# Minibinder variants against ribosome recycling factor

The target was ribosome recycling factor from Gammaproteobacteria.

Target sequence: MAQLIHILLPSFLRRVMRAYEAKAIIRDSGADLSRIGRSRNWRLSANREQLTALIHELEQTDEPSWRWVLTKLKESRGQLTQKELVNLVSRNPGISVKELVSLASCTIGEARAAIDIYEWQDD

Starting binder sequence: MKEIIKELREIHTKLWNIFYLLFLKDASEEEMDERIKEHGKGAKEMEDLLERMDEIIDELEKQ

Folding the sequences together gives this model.
Amino acid sequence: MAQLIHILLPSFLRRVMRAYEAKAIIRDSGADLSRIGRSRNWRLSANREQLTALIHELEQTDEPSWRWVLTKLKESRGQLTQKELVNLVSRNPGISVKELVSLASCTIGEARAAIDIYEWQDD
Amino acid sequence: MKEIIKELREIHTKLWNIFYLLFLKDASEEEMDERIKEHGKGAKEMEDLLERMDEIIDELEKQ
Repeated sequence: MAQLIHILLPSFLRRVMRAYEAKAIIRDSGADLSRIGRSRNWRLSANREQLTALIHELEQTDEPSWRWVLTKLKESRGQLTQKELVNLVSRNPGISVKELVSLASCTIGEARAAIDIYEWQDD
Repeated sequence: MKEIIKELREIHTKLWNIFYLLFLKDASEEEMDERIKEHGKGAKEMEDLLERMDEIIDELEKQ
């Protein structure tokens, strides 16, 4: 079921270089991105699957001014389940514990467990 | 019609990037406000117009 998560992006346009590219990436993920009234504040609305894909997509970019958006997304999505983490490992073979912690915003213990589970199931 | 909207978005993007480079890049939010204030009402009005243009272009793209 697609439960929507609403994320406040304060002063979004002031805080990102290449804002239309950022908006396009966000909207292409299926997320809703809109200004709140006439304020400088924006709201991003997406379900967990959309957020996970968007977080991954933004991780692939190297625009420093977008990093705070990535942080807000990870904080708002919260922890991925063990099943979701194992699925991420399967899509990123050879991923390190540190890389998975960054990708999934999980603990070191959760990342290690997911990698171990995947490796044992691979047989 | 979609071609005109795309051109308008491209123009707006370039204008916003110019504003960003002049006032916003490598600045804290406090420094941003100081830089804009130092250039008087014109800089503040420019930001307001660019934000309004963004809103209008987003509305046009929904059609």

All structures were computer models, and all effects on binding were predicted from them rather than measured.

## Trial 1: D26N and D33E

Binder D26, in a loop, had no consistent target contact, while D33 on helix 2 formed a salt bridge with target R14. The model suggested that the mutations lowered affinity. No reliable bound structure emerged, leaving the cause unclear, and the starting design remained the running best.

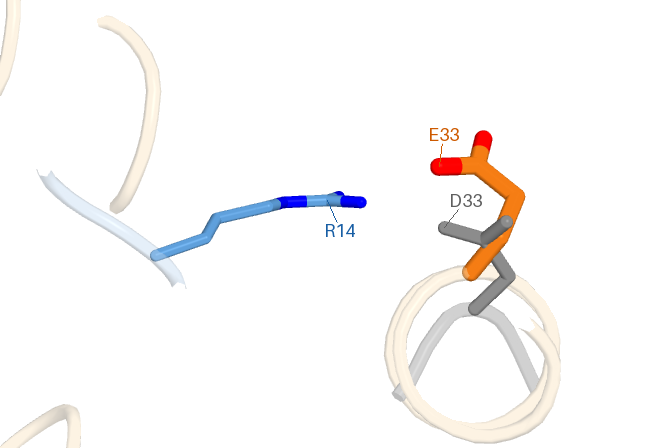
D33E near target R14, overlaid on the earlier pose, with the old side chain gray, the new one orange and target residues blue. Dashes in these pictures mark polar contacts in a single prediction; only those that persist from model to model count as bonds in the text.

## Trial 2: Y20A and I57K

Binder Y20 on helix 1 lay against target R14, V16 and M17; I57 on helix 3 had no regular partner. Predicted binding suffered, and the pair was dropped. The variant could not be placed with confidence, but losing the aromatic ring plausibly removed useful packing against the target loop.

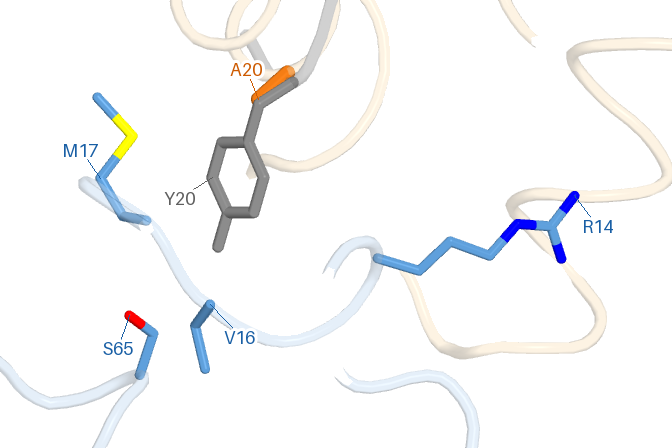
Y20A overlaid on the earlier pose, with target R14, V16 and M17.

## Trial 3: R9K and E47D

Binder R9 on helix 1 rested on target Y20, and E47 on helix 3 bridged target R14 and R40. The prediction was a large rise in binding, making this the running best. K9 and D47 kept those contacts, while binder W16 shifted from target L13 to R14 and M17. Smaller side chains of unchanged charge may have improved the seating, though neither mutation was tested alone.

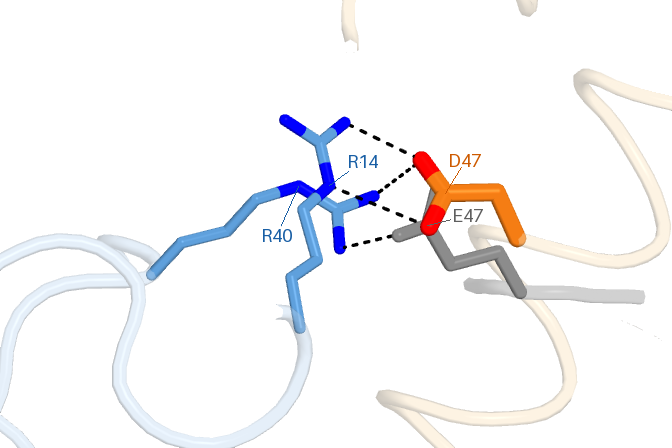
E47D with target R14 and R40.

## Trial 4: I36L and D47S

Binder I36 on helix 2 grazed target R14, while D47 paired with target R14 and R40. The mutations amounted to a large downgrade in predicted binding and were discarded. There was no dependable pose, but neutral serine presumably could not replace a carboxylate beside these arginines.

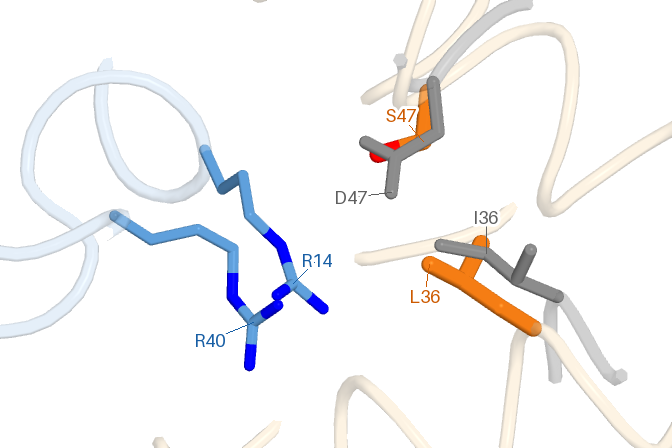
D47S and I36L with target R14 and R40.

## Trial 5: N17K and D58E

In the running best, N17 on helix 1 brushed target M17, and D58 on helix 3 formed salt bridges with target K23, R27 and R35. With these mutations, the modelled hold on the target tightened, and both were carried forward. K17 had no persistent contact. E58 kept target K23 and R27, lost R35 and lay against W42. Its extra methylene may have added packing while preserving the charge, although a contribution from K17 could not be excluded.

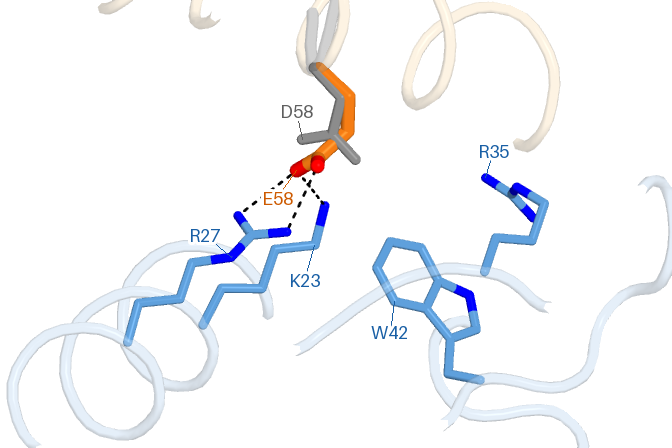
D58E with target K23, R27, R35 and W42.

## Trial 6: K9W and E58R

Binder K9 touched target Y20, while E58 engaged target K23, R27 and W42. The model indicated far lower affinity, so neither mutation was kept. No trustworthy complex was obtained. Arginine probably faced repulsion from the basic target helix, and the bulk of tryptophan may have compounded the problem.

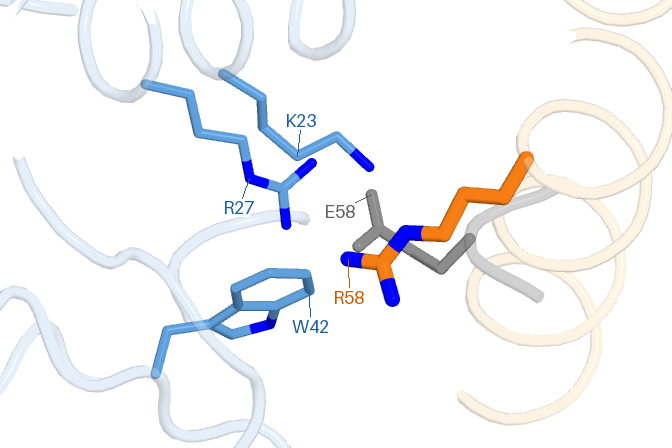
E58R with target K23, R27 and W42.

## Trial 7: M32E and D48K

Binder M32 on helix 2 leaned on target R14, and D48 on helix 3 paired with target R40. Computed binding worsened, leaving the running best unchanged. E32 still touched R14 but formed no salt bridge, and K48 lost contact with R40. The new acid apparently did not compensate for the charge reversal.

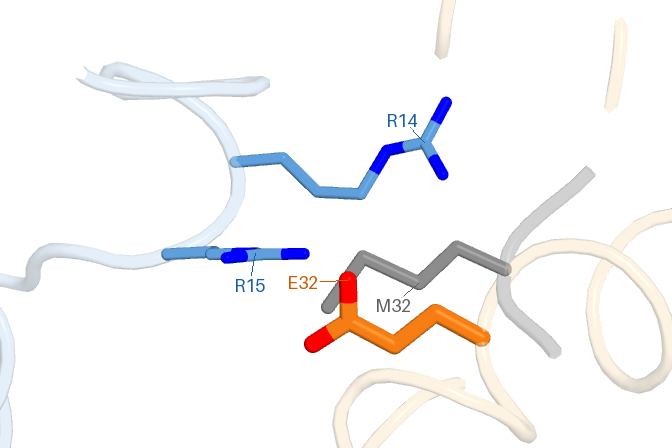
M32E with target R14 and R15.

## Trial 8: D54A and E58H

Binder D54 on helix 3 touched target L13, hydrogen-bonded to target Y20 and bridged target K23 and R35. Binder E58 met target K23, R27 and W42. Binding was predicted to fall sharply, and the variant was set aside. Its pose was uncertain, but removing these acids likely left the basic patch without complementary charge.

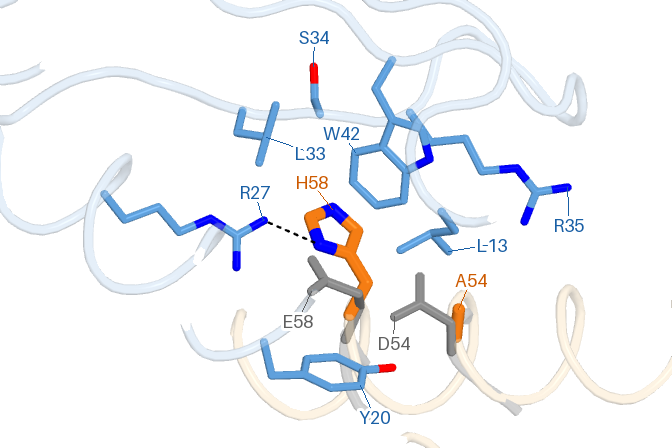
D54A and E58H with target residues including L13, Y20, R27, R35 and W42.

## Trial 9: H12V and E55L

Binder H12 on helix 1 sat against target Y20, and E55 on helix 3 formed a salt bridge with target R35. The pair represented a major predicted downgrade and was not retained. V12 lost its contact, L55 offered R35 only packing, and binder W16 and Y20 left target M17. Small or purely nonpolar replacements seemed poor substitutes for the ring and the charge.

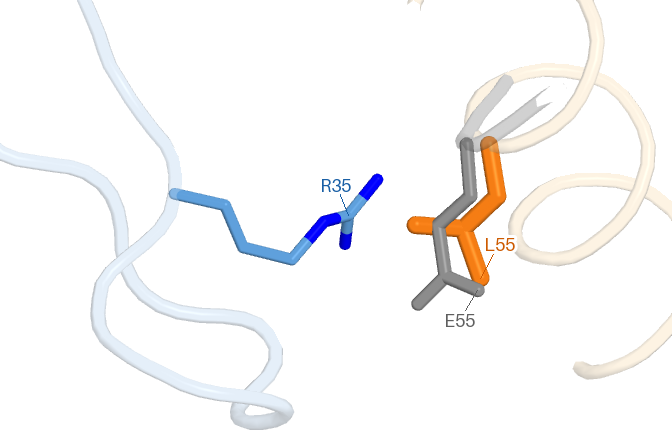
E55L with target R35.

## Trial 10: Y20G and D54Q

Binder Y20 covered target M17, while D54 contacted target L13, Y20, K23 and R35. The binder's predicted grip loosened greatly, and the running best stood. G20 made no lasting contact; Q54 lay against target L13 and W42 without the former salt bridges or hydrogen bond. Lost charge, lost packing and glycine's low helix propensity could each have contributed.

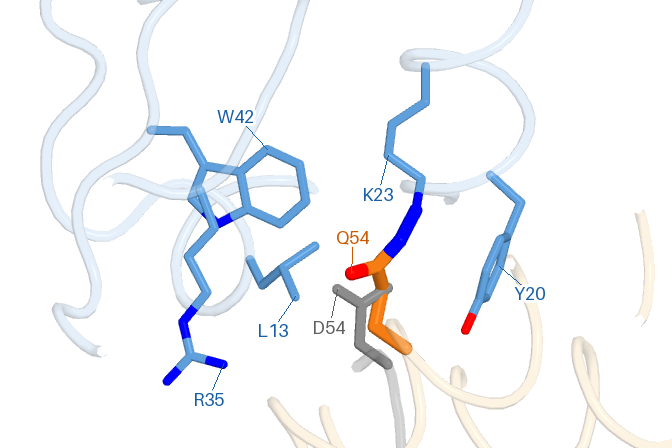
D54Q with target L13, Y20, K23, R35 and W42.

## Trial 11: D33H and D47E

Binder D33 and D47 each paired with target R14, and D47 also reached target R40. The model pointed to lower affinity, and the mutations were dropped. H33 only skimmed R14. E47 kept its bridge to R14, but neither it nor binder E51 bridged R40. Weaker charge pairing around these arginines was a likely cause.

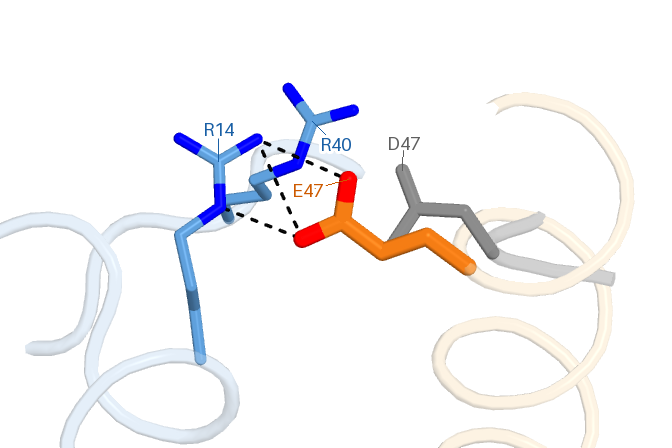
D47E with target R14 and R40.

## Trial 12: E51K and D54K

Binder E51 on helix 3 bridged target R35 and R40, and D54 engaged target L13, Y20, K23 and R35. Predicted binding suffered badly, and the pair was rejected. The binder adopted a different pose, with K51 close to positively charged target R14 and K54 against target R14 and M17. Reversing the charges probably drove helix 3 from its basic site.

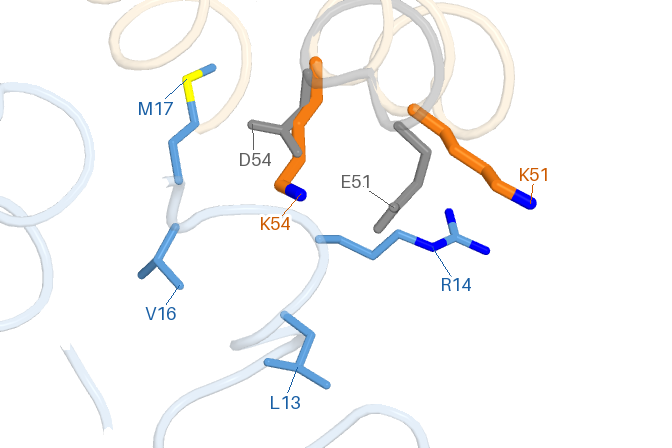
D54K and E51K with target L13, R14, V16 and M17, the old binder overlaid on the new pose.

## Trial 13: W16H and D48Q

Binder W16 on helix 1 rested against target R14 and M17, and D48 paired with target R40. The prediction was for stronger binding, and this variant became the running best. H16 preserved the packing and hydrogen-bonded to the backbone of target L13 and R14, whereas Q48 scarcely reached R40. Binder E29 gained contacts with target P10 and S11. The compact polar ring may have suited the exposed backbone, though its effect was not isolated.

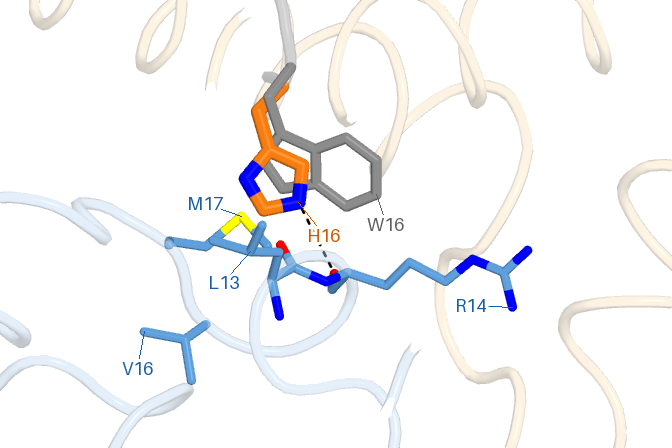
W16H with target L13, R14, V16 and M17.

## Trial 14: H16W and K17N

Binder H16 bonded to the backbone of target L13 and R14, and K17 now touched target M17. Restoring the starting residues was a predicted downgrade, so H16 and K17 stayed. W16 lay against target R14 and M17 without backbone hydrogen bonds, and N17 made only marginal contact with M17. This was consistent with a role for those bonds, for lysine packing, or for both.

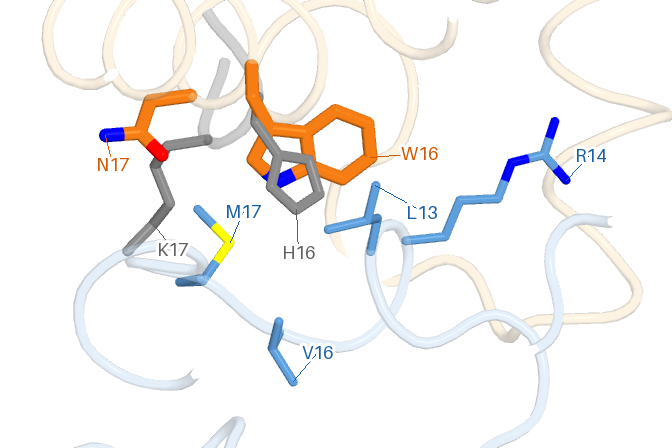
H16W and K17N with target L13, R14, V16 and M17.

## Trial 15: H12N and D47E

Binder H12 contacted target Y20, and D47 bridged target R14 and R40. The computed hold weakened greatly, and neither mutation was adopted. No reliable structure was available to explain this. The result fitted a preference for aspartate at position 47, as in trials 3 and 11, but each comparison included another mutation.

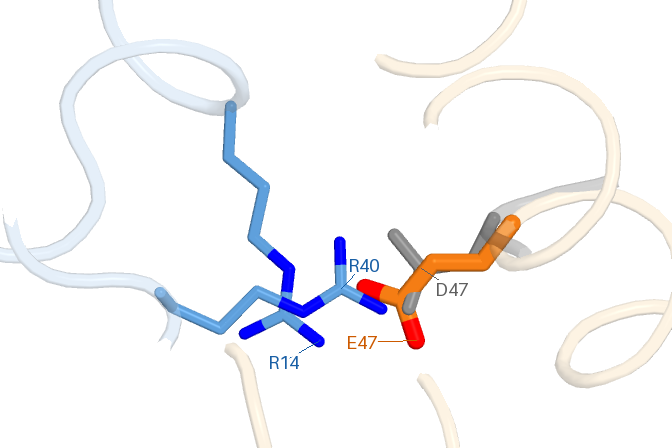
D47E overlaid on the earlier pose, with target R14 and R40.

## Trial 16: H16Y and M46F

Binder H16 touched target R14 and M17 and bonded to the target backbone at L13 and R14; M46 on helix 3 had no stable contact. The model suggested reduced affinity, and the running best was kept. Y16 retained the packing and the R14 bond but not the L13 bond, while F46 found no partner. Binder E29 lost target P10 and S11. The larger ring at position 16 may have fitted less well, or F46 may have disturbed the helical bundle.

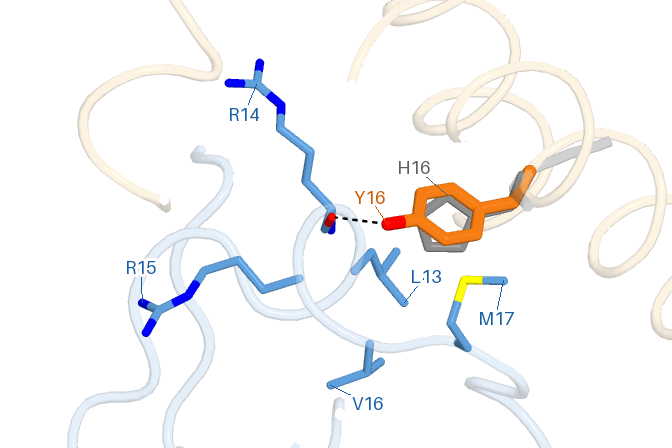
H16Y with target L13, R14, R15, V16 and M17.

## Trial 17: D47W and I57W

Binder D47 paired with target R14 and R40, and I57 now lay against target Y20. Predicted binding deteriorated severely, and the variant was discarded. W47 traded the salt bridges for packing against target L13 and R14, W57 touched and hydrogen-bonded to target Y20, and binder H16 lost its hold on target R14. The added aromatic surface apparently could not repay the lost polar interactions.

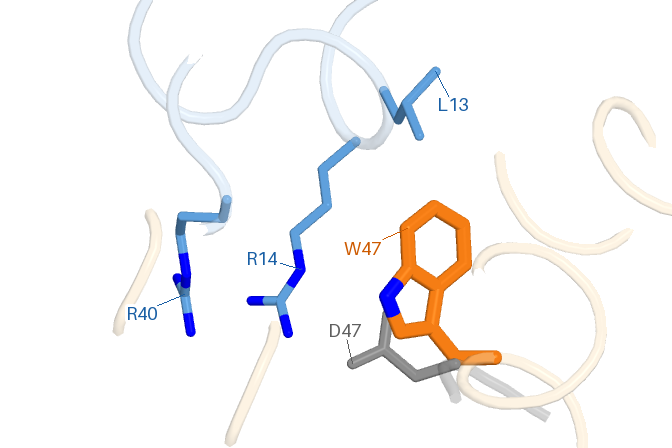
D47W with target L13, R14 and R40.

## Trial 18: E29R and D47W

Binder E29 on helix 2 touched target P10, S11 and R15 and hydrogen-bonded to S11, while D47 bridged target R14 and R40. Binding was predicted to go down, and the pair was not kept. R29 still met P10 and R15, but lost S11 and brought like charge near R15. W47 again lay against target L13 and R14. Poorer charge complementarity was the likely cause, though the contacts did not clearly explain why the loss was milder than in trial 17.

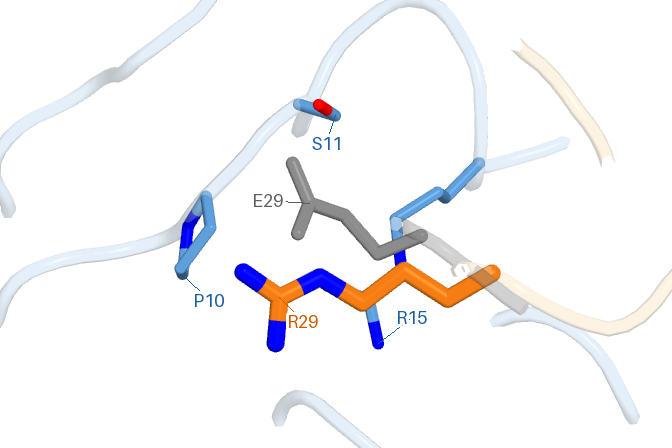
E29R with target P10, S11 and R15.

## Overall best design

The variant from trial 13 ranked highest, with predicted binding far better than that of the start. It carried R9K, W16H, N17K, E47D, D48Q and D58E.

Final binder sequence: MKEIIKELKEIHTKLHKIFYLLFLKDASEEEMDERIKEHGKGAKEMDQLLERMDEIIEELEKQ

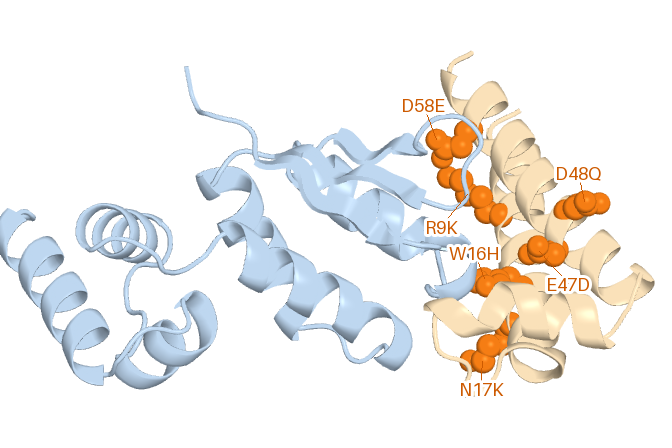
The final complex, with the target pale blue, the binder pale orange and side chains that differ from the start as orange spheres.

## What the target favored

The predictions favored an acidic binder face against this arginine-rich site. On helix 3, D47 paired with target R14 and R40, E51 with R35 and R40, D54 with K23, E55 with R35, and E58 with K23 and R27. Length appeared to matter, with aspartate preferred at 47 and glutamate at 58, whereas position 48 tolerated neutral glutamine. On helix 2, D33 supplied another acid for target R14, E29 bonded to target S11, and M32 lay against target R14 and R15.

On helix 1, the models favored a compact hydrogen-bonding ring, histidine, at position 16. They also favored K9 and H12 against target Y20, and binder K17 and Y20 against target M17.

Because mutations came in pairs, these individual preferences remained inferences. Taken together, the predictions argued against neutralizing or reversing the main interface acids, removing the rings at binder positions 12 and 20, enlarging the ring at 16, or exchanging the charge at 47 for aromatic bulk.